The target was thiosulfate sulfurtransferase GlpE from Coxiella burnetii.

Target sequence: MMYKQISHLEAWELVKKRDIVIADVRDQDSYEEEHIANALHLSMAKLQEYSEKADKEKPVLVYCYHGISSQSVAQHLVEQGFKEVYSLIGGFETWKAHHPTSDANKN

Starting antibody Fv, numbered sequentially along each chain: VH: EVQLVQSGAEVKKPGSSVKVSCKASGGTFSLGGISWVRQAPGQGLEWMGVIMQVLGFKNYAQKFQGRVTITADESTSTAYMELSSLRSEDTAVYYCARARGFNFYLAYWGQGTLVTVSS VL: NFMLTQPHSVSESPGKTVTISCTRSSGNSQILVAQWYQQRPGSAPTTVIYETDKRASGVPDRFSGSIDSSSNSASLTISGLKTEDEADYYCQSFDDITFGYVFGGGTKLTVL

Structure prediction before any mutation:
């Protein structure tokens, strides 16, 4: 089972139409500064607990700065039994130019 | 702040093996992702491999496949790199470097370990 | 799988701006993301720029990074050049096909 890479346009449609988890795997300071609206921060320290306790039937969109490191986390979640996992092409840097973030003044 | 302290310099004969350690300190989290990078005298940086134990992830550069083994011990926050079948061209400074979080960049660097291979 | 090519050396005067290029070989379509490391003689490398344009902790804001997708290249720009900036600079990227790190050959910056 493989994760899927999706564009920011496909991800936006997914977020609007589905109940999904959005997982930010950037560092804590970057998440606190600004992140995809309603994203949870999935740190290295939280990864094991999330993998054990999360609803693995619920879709997960994983993102980082530019869409590189999120691929490895997405693959790991698939290996842990998550059924539908996406990695965001272009990461937060692409998303923030087009779609809602935690900065309500930009939306 | 994370610090990486490596084992001391070594002098080796051709055909032998070397094992360099890299201990992380200054944090309460896992060892994280550790890469090994070497630099021959007067040359550039050359990536050897990476381990990120929390993801069950390990990968080696093709050039070193079959000769390098990278391991990690989370209980002691120590990573190891073992290079076998040493040749004179393996003379280099060997660095460990740690990622920050899940990033693949090398955020923190060890001081380096000189390995000299001579007969 | 791909190579990163840097100029062997660059030089510029104190107070001026220098740009060090890092060009990825053709045949790779992944988004180019670059890291930059500084290495002074006799010392371990240190990280200056990660994720193309993010400064590592403690790095002055006169250091900046960028990508030019049309030329398939990354750049490190150092403004207000100081003699202490004299060092070797390496770009690095990640190949998501081989899942491996790729370093450029390094650029020696001389501050005259």

All structures and effects on binding described here came from computational prediction, not from laboratory measurement.

## Design 1

With light-chain K54R+D96T, predicted binding deteriorated sharply against the starting Fv, which remained the working design. Light-chain K54 had rested against target Y65, and light-chain D96 had hydrogen-bonded to target Q71. The variant could not be placed reliably, so its contacts offered no explanation.

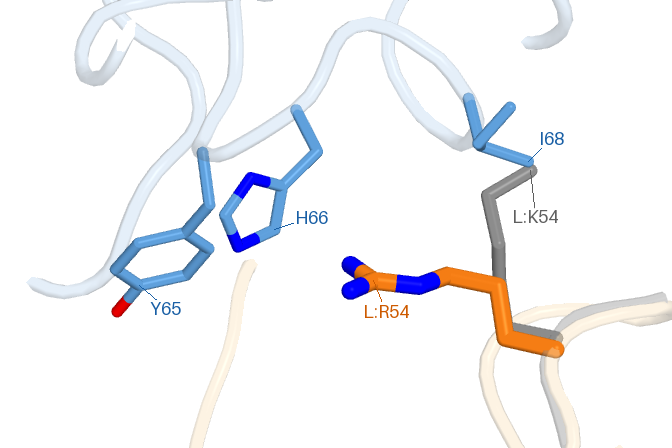
Light-chain K54R near target Y65, H66 and I68, with the old binder overlaid on the new pose (old side chain gray, new orange, target blue). Each close-up shows one of several predicted models, with close polar atoms joined by dashes; some don't hold up in repeat predictions, and the text doesn't count them.

## Design 2

After heavy-chain N103W and light-chain Y50R+F99T, the binder was predicted to hold the target far more loosely, in no clear orientation. The original residues had only grazed target D27, Y65, S69 and S72. Even such peripheral positions may limit the size or charge they accept.

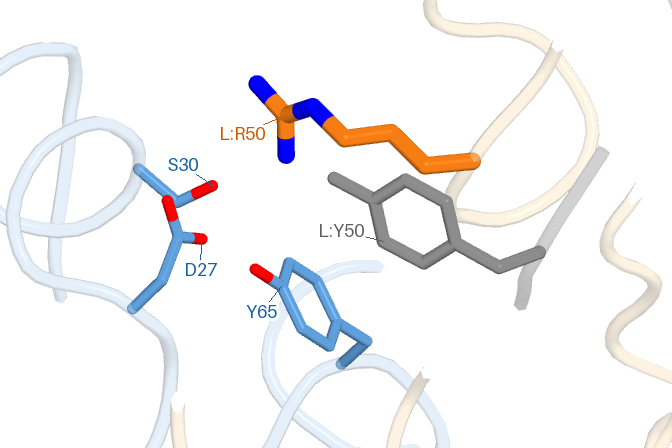
Light-chain Y50R beside target D27, S30 and Y65.

## Design 3

For the variant with heavy-chain L55V and light-chain E51L, computed affinity declined steeply, and no dependable complex emerged. Heavy-chain L55 had lain against target S72 and H76, while light-chain E51 had hydrogen-bonded to target H66. Valine has less reach and a leucine side chain cannot hydrogen-bond, so either change could have contributed.

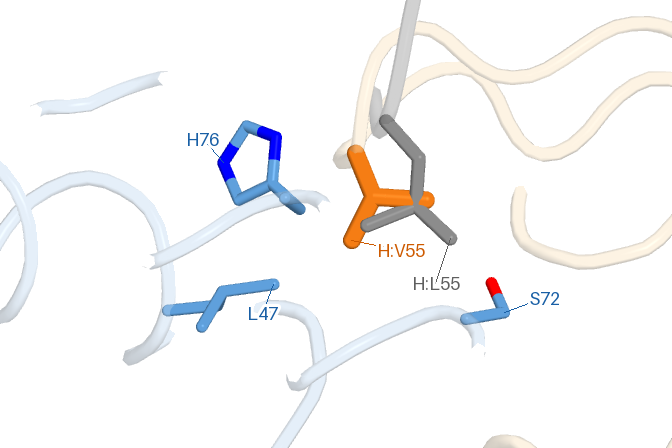
Heavy-chain L55V with target L47, S72 and H76.

## Design 4

Heavy-chain V54M+F102V+N103Y was predicted to be a major setback, leaving the binder's placement uncertain. Heavy-chain F102, in CDR-H3, had occupied a largely hydrophobic patch formed by target V25, S43, M44, L47 and V73. Valine probably covered too little of it, although the other changes could share the blame.

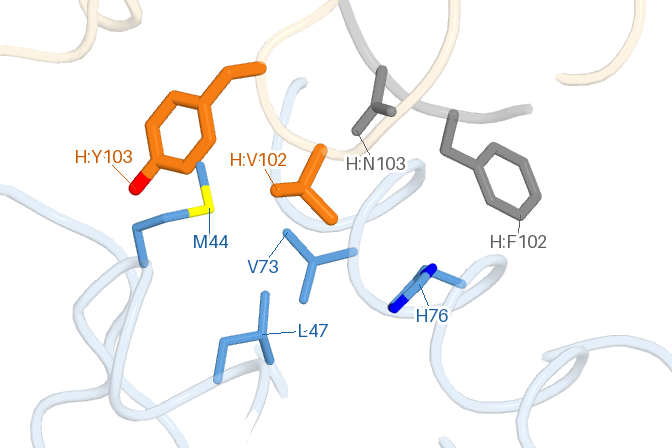
Heavy-chain F102V+N103Y near target M44, L47, V73 and H76, with the old binder overlaid on the new pose.

## Design 5

The heavy-chain changes N103S+F104Y+L106F greatly decreased modelled affinity. Of these CDR-H3 residues, only F104 had made close contact, at target S69 and S72. Without a trustworthy structure, the loss could not be traced to any one change.

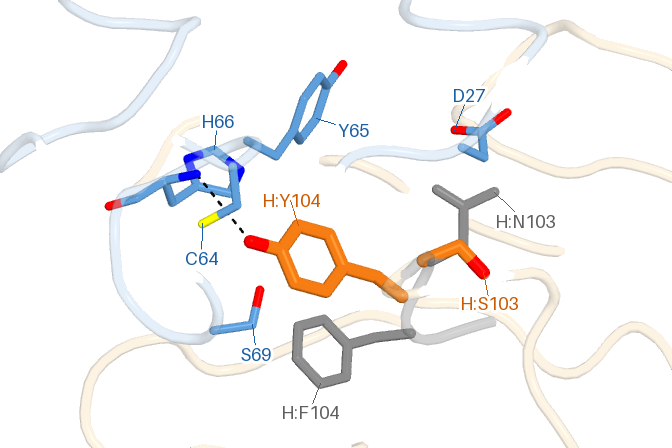
Heavy-chain N103S+F104Y near target D27, Y65, H66 and S69, with the old binder overlaid on the new pose.

## Design 6

Built from the working design, heavy-chain V54I+F102K was predicted to be much the weaker binder, with no settled orientation. Both original residues had touched target M44. Isoleucine kept the nonpolar character of valine, but lysine put a charge opposite the hydrophobic patch, where burying it would probably be costly.

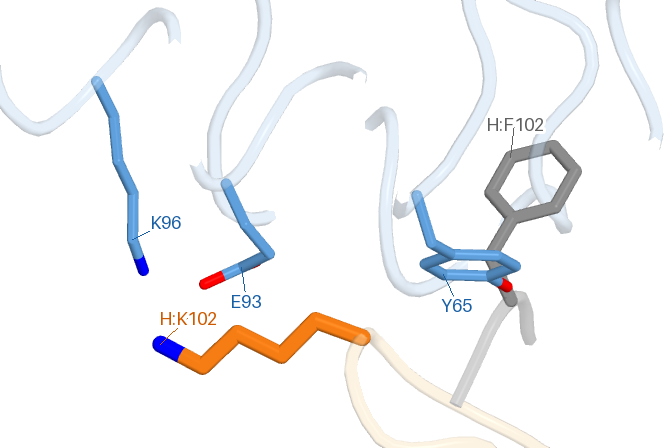
Heavy-chain F102K near target Y65, E93 and K96, with the old binder overlaid on the new pose.

## Design 7

With heavy-chain N103S and light-chain D96T, expected binding deteriorated greatly. The asparagine had brushed target Y65 and S69, and the aspartate had bonded to target Q71. Both replacements were small and polar, and no reliable complex was available to explain so large a loss.

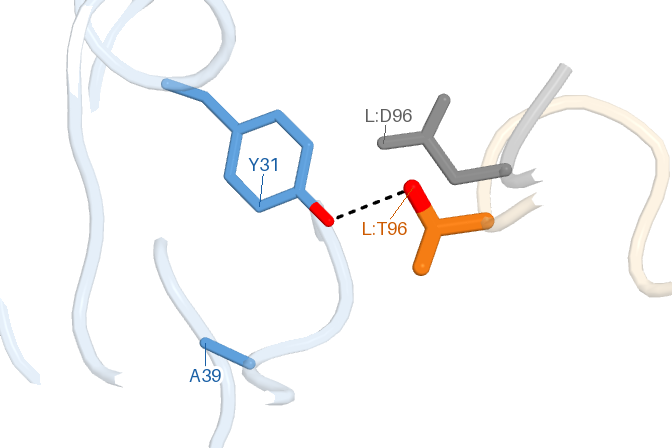
Light-chain D96T near target Y31 and A39, with the old binder overlaid on the new pose.

## Design 8

After heavy-chain V54I and light-chain E51F, the modelled hold on the target was far looser and its geometry unresolved. Heavy-chain V54 had met target M44, and light-chain E51 had met target Y65 and H66. Extra bulk at either site, or loss of the glutamate's polar group, may have been responsible.

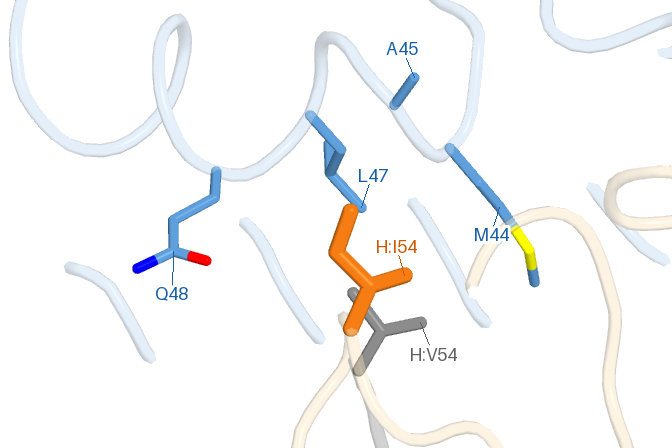
Heavy-chain V54I with target M44, A45, L47 and Q48.

## Design 9

For the light-chain N28S+F99S variant, predicted affinity declined. Position 28 made no lasting contact before or after, while serine at 99 gave up a faint touch on target S72. Elsewhere, hydrogen bonds to target H76 and Q71 gave way to others with target D27 and Y65, suggesting an indirect effect. The starting Fv was still the working design.

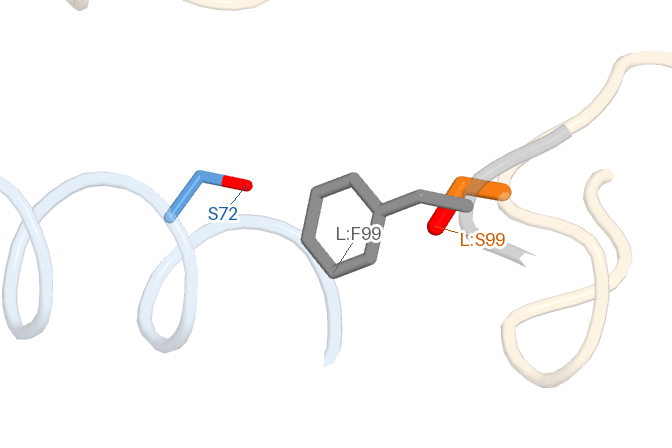
Light-chain F99S beside target S72.

## Design 10

Heavy-chain L31E with light-chain K54R was predicted to be a large improvement, and both were carried forward. Light-chain R54, in CDR-L2, kept the lysine's contact with target Y65 and added a salt bridge to target E33. Arginine's longer reach and flat, charged end plausibly let it serve the ring and the acid together. Heavy-chain E31, in CDR-H1, only skimmed target M44 and A45, where leucine had made no consistent contact.

CDR-H3 also engaged differently. Target D27 gained a salt bridge from heavy-chain R100 and a hydrogen bond from heavy-chain N103, while heavy-chain F104 exchanged target S72 for I68. The backbone hydrogen bond between heavy-chain L55 and target H76 disappeared.

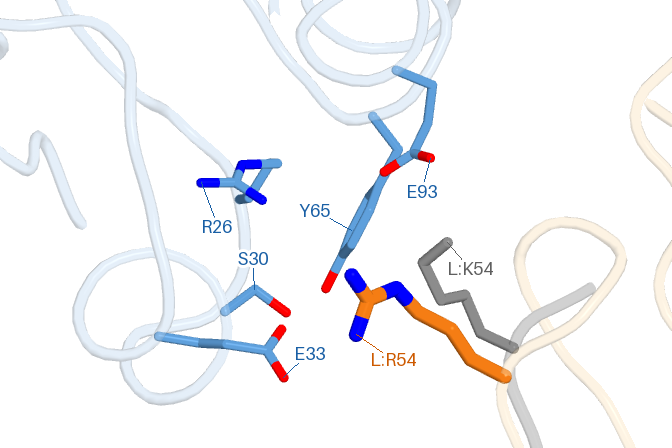
Light-chain K54R with target R26, S30, E33, Y65 and E93.

## Design 11

Light-chain D96T slightly increased computed affinity and joined the working design. This CDR-L3 position traded its hydrogen bond to target Q71 for packing against target I68, a surface that probably suited threonine's methyl group.

The resulting sequence differed from design 1 only by heavy-chain L31E, yet fared far better. That glutamate therefore mattered in this background, although its sparse contacts did not show why.

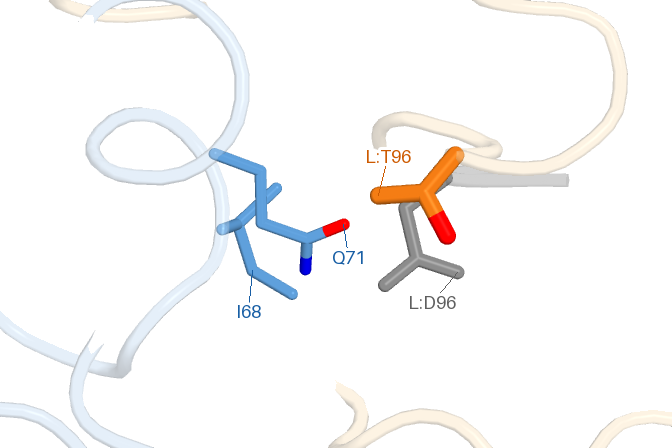
Light-chain D96T with target I68 and Q71.

## Design 12

Made from the updated working design, heavy-chain V54I+R100Y was by far the weaker binder in the prediction. Isoleucine kept contact with target M44 but lost target L47, and tyrosine could not replace arginine's salt bridge to target D27. The links from heavy-chain N103 to target D27 and from light-chain R54 to target E33 also broke. Poorer pairing with both acids was a plausible cause.

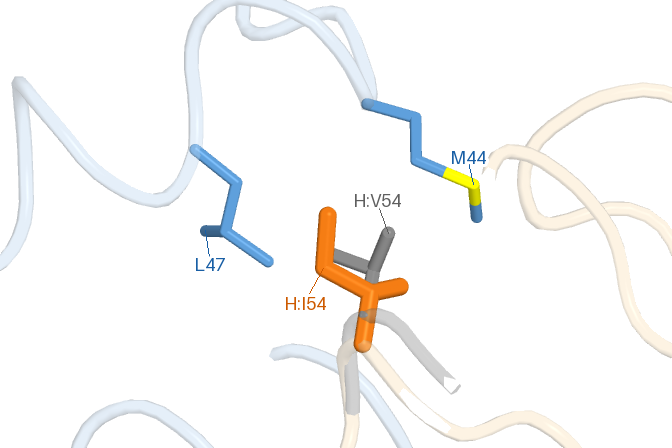
Heavy-chain V54I beside target M44 and L47.

## Design 13

With heavy-chain R100H and light-chain Y50H+R54W, predicted binding deteriorated severely, and no convincing complex formed. Light-chain Y50 had been peripheral, but the arginines had paired with target D27 and E33. Neither tryptophan nor a mostly neutral histidine was likely to supply the missing charge.

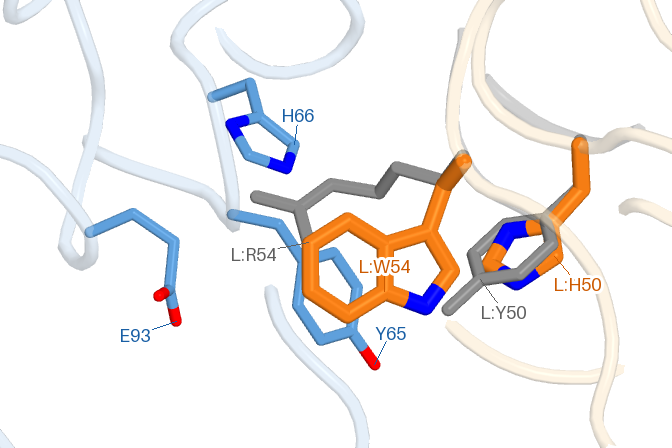
Light-chain Y50H+R54W near target Y65, H66 and E93, with the old binder overlaid on the new pose.

## Design 14

After light-chain E51Q+R54W, the binder was expected to grip far more loosely than the working design. Glutamine preserved the contacts with target Y65 and H66. Tryptophan spread across target S30, E33 and Y65 and hydrogen-bonded to target E93, but the salt bridge was gone. Light-chain D53 also came close to the like-charged target E93. Broader packing apparently did not make up for poorer charge matching.

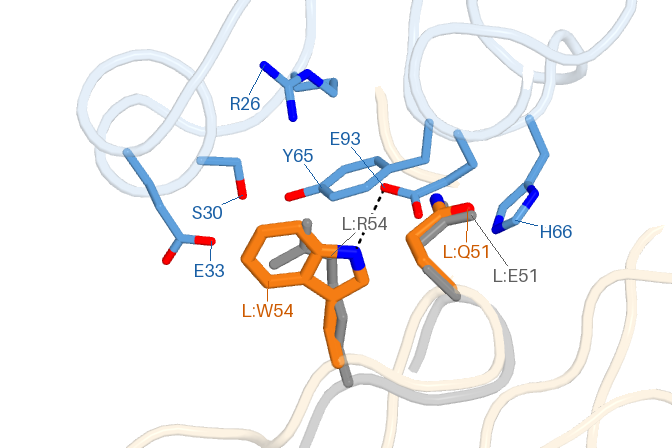
Light-chain E51Q+R54W with target S30, E33, Y65, H66 and E93.

## Design 15

For heavy-chain F57R+F104Y with light-chain I31P, modelled affinity improved, and this variant became the working design. Heavy-chain R57 reached from CDR-H2 to hydrogen-bond with target S72, where phenylalanine had made no stable contact. Heavy-chain Y104 also bonded to that serine while keeping its ring against target I68 and S69. Light-chain position 31 remained marginal.

Giving the serine polar partners may have outweighed the packing that CDR-L3 lost at target I68 and S72. No single change could be credited, and heavy-chain F104Y had fared badly in different company in design 5.

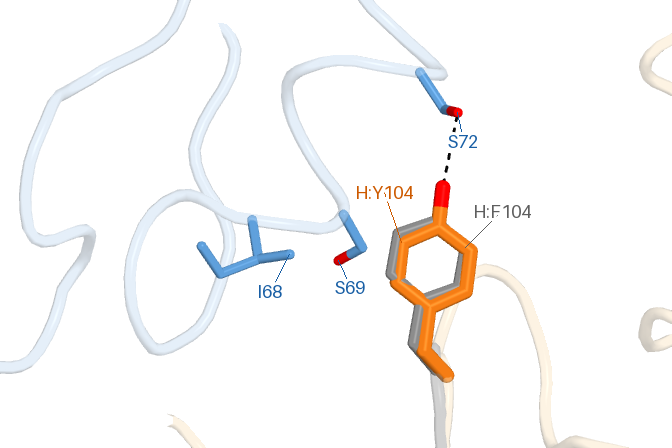
Heavy-chain F104Y with target I68, S69 and S72.

## Design 16

Heavy-chain L55Q+F102L+Y105L was a large predicted setback, and the binder sat differently on the target. Glutamine left target H76 for hydrogen bonds to target E49 and the A45 backbone, while heavy-chain L105 lost tyrosine's faint contact with target D27. Heavy-chain L102 met the same hydrophobic residues as phenylalanine and added a backbone hydrogen bond to target V25. These contacts alone did not explain the loss, which may have reflected the altered orientation.

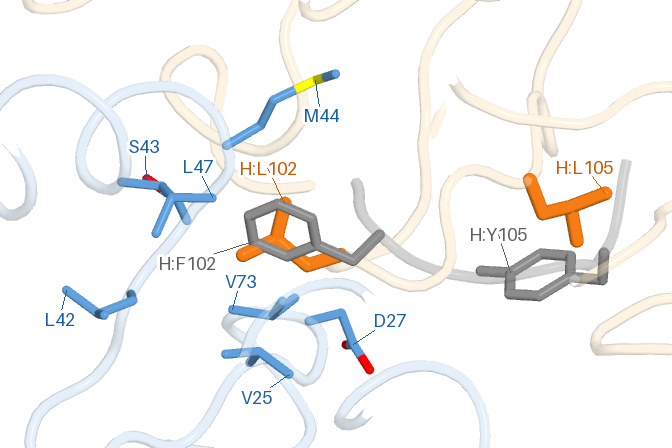
Heavy-chain F102L+Y105L with target V25, D27, S43, M44, L47 and V73.

## Design 17

Light-chain E51Y greatly decreased predicted affinity. Tyrosine still lay against target Y65 and H66, but the backbone hydrogen bond to H66 vanished. Nearby, light-chain R54 lost its hydrogen bond to target S30 and its salt bridge to target E33. The larger ring probably disturbed this polar network, and a new salt bridge from heavy-chain R57 to target E79 did not compensate.

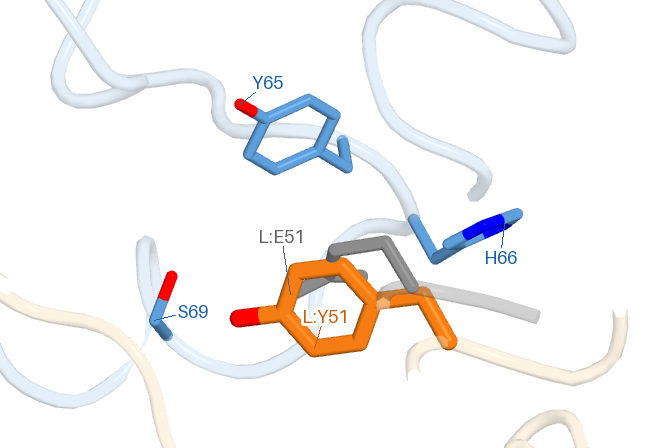
Light-chain E51Y with target Y65, H66 and S69.

## What the predictions favored

Design 15 was the best overall, with far stronger predicted binding than the start. It carried heavy-chain L31E+F57R+F104Y and light-chain I31P+K54R+D96T.

Final sequence: VH: EVQLVQSGAEVKKPGSSVKVSCKASGGTFSEGGISWVRQAPGQGLEWMGVIMQVLGRKNYAQKFQGRVTITADESTSTAYMELSSLRSEDTAVYYCARARGFNYYLAYWGQGTLVTVSS VL: NFMLTQPHSVSESPGKTVTISCTRSSGNSQPLVAQWYQQRPGSAPTTVIYETDRRASGVPDRFSGSIDSSSNSASLTISGLKTEDEADYYCQSFDTITFGYVFGGGTKLTVL

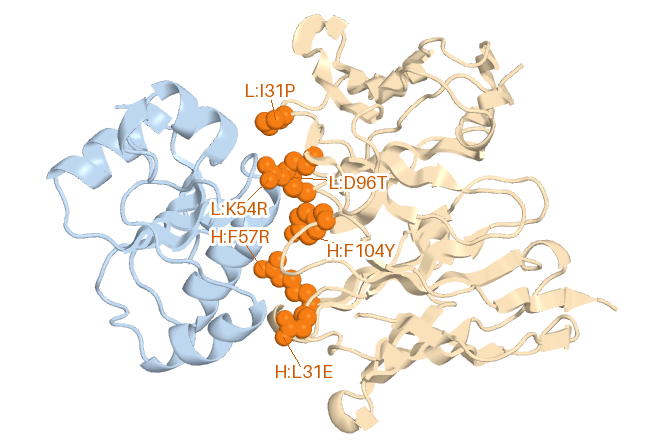
The final complex, with the target pale blue, the binder pale orange and side chains that differ from the start as orange spheres.

The predictions favored a hydrophobic anchor supported by matched charges and hydrogen bonds. Heavy-chain F102 covered the patch around target M44, L47 and V73, with nonpolar heavy-chain V54 and L55 against target M44 and H76. Arginines at heavy-chain 100 and light-chain 54 paired with target D27 and E33, and heavy-chain N103 reinforced the first pairing. Light-chain E51 and V33 met target H66, while heavy-chain R57 and Y104 offered hydrogen bonds to target S72. Glutamate was preferred to leucine at heavy-chain 31 despite little direct contact.

The predictions disfavored variants with a smaller or charged residue at heavy-chain 102, a hydrophobic or aromatic residue at light-chain 51, or a replacement for either salt-bridging arginine. Most of those changes came in combinations, so their individual costs remained uncertain. The most consistent pattern was that, once target D27 and E33 had positive partners, every design that broke either pairing was predicted to bind far more weakly.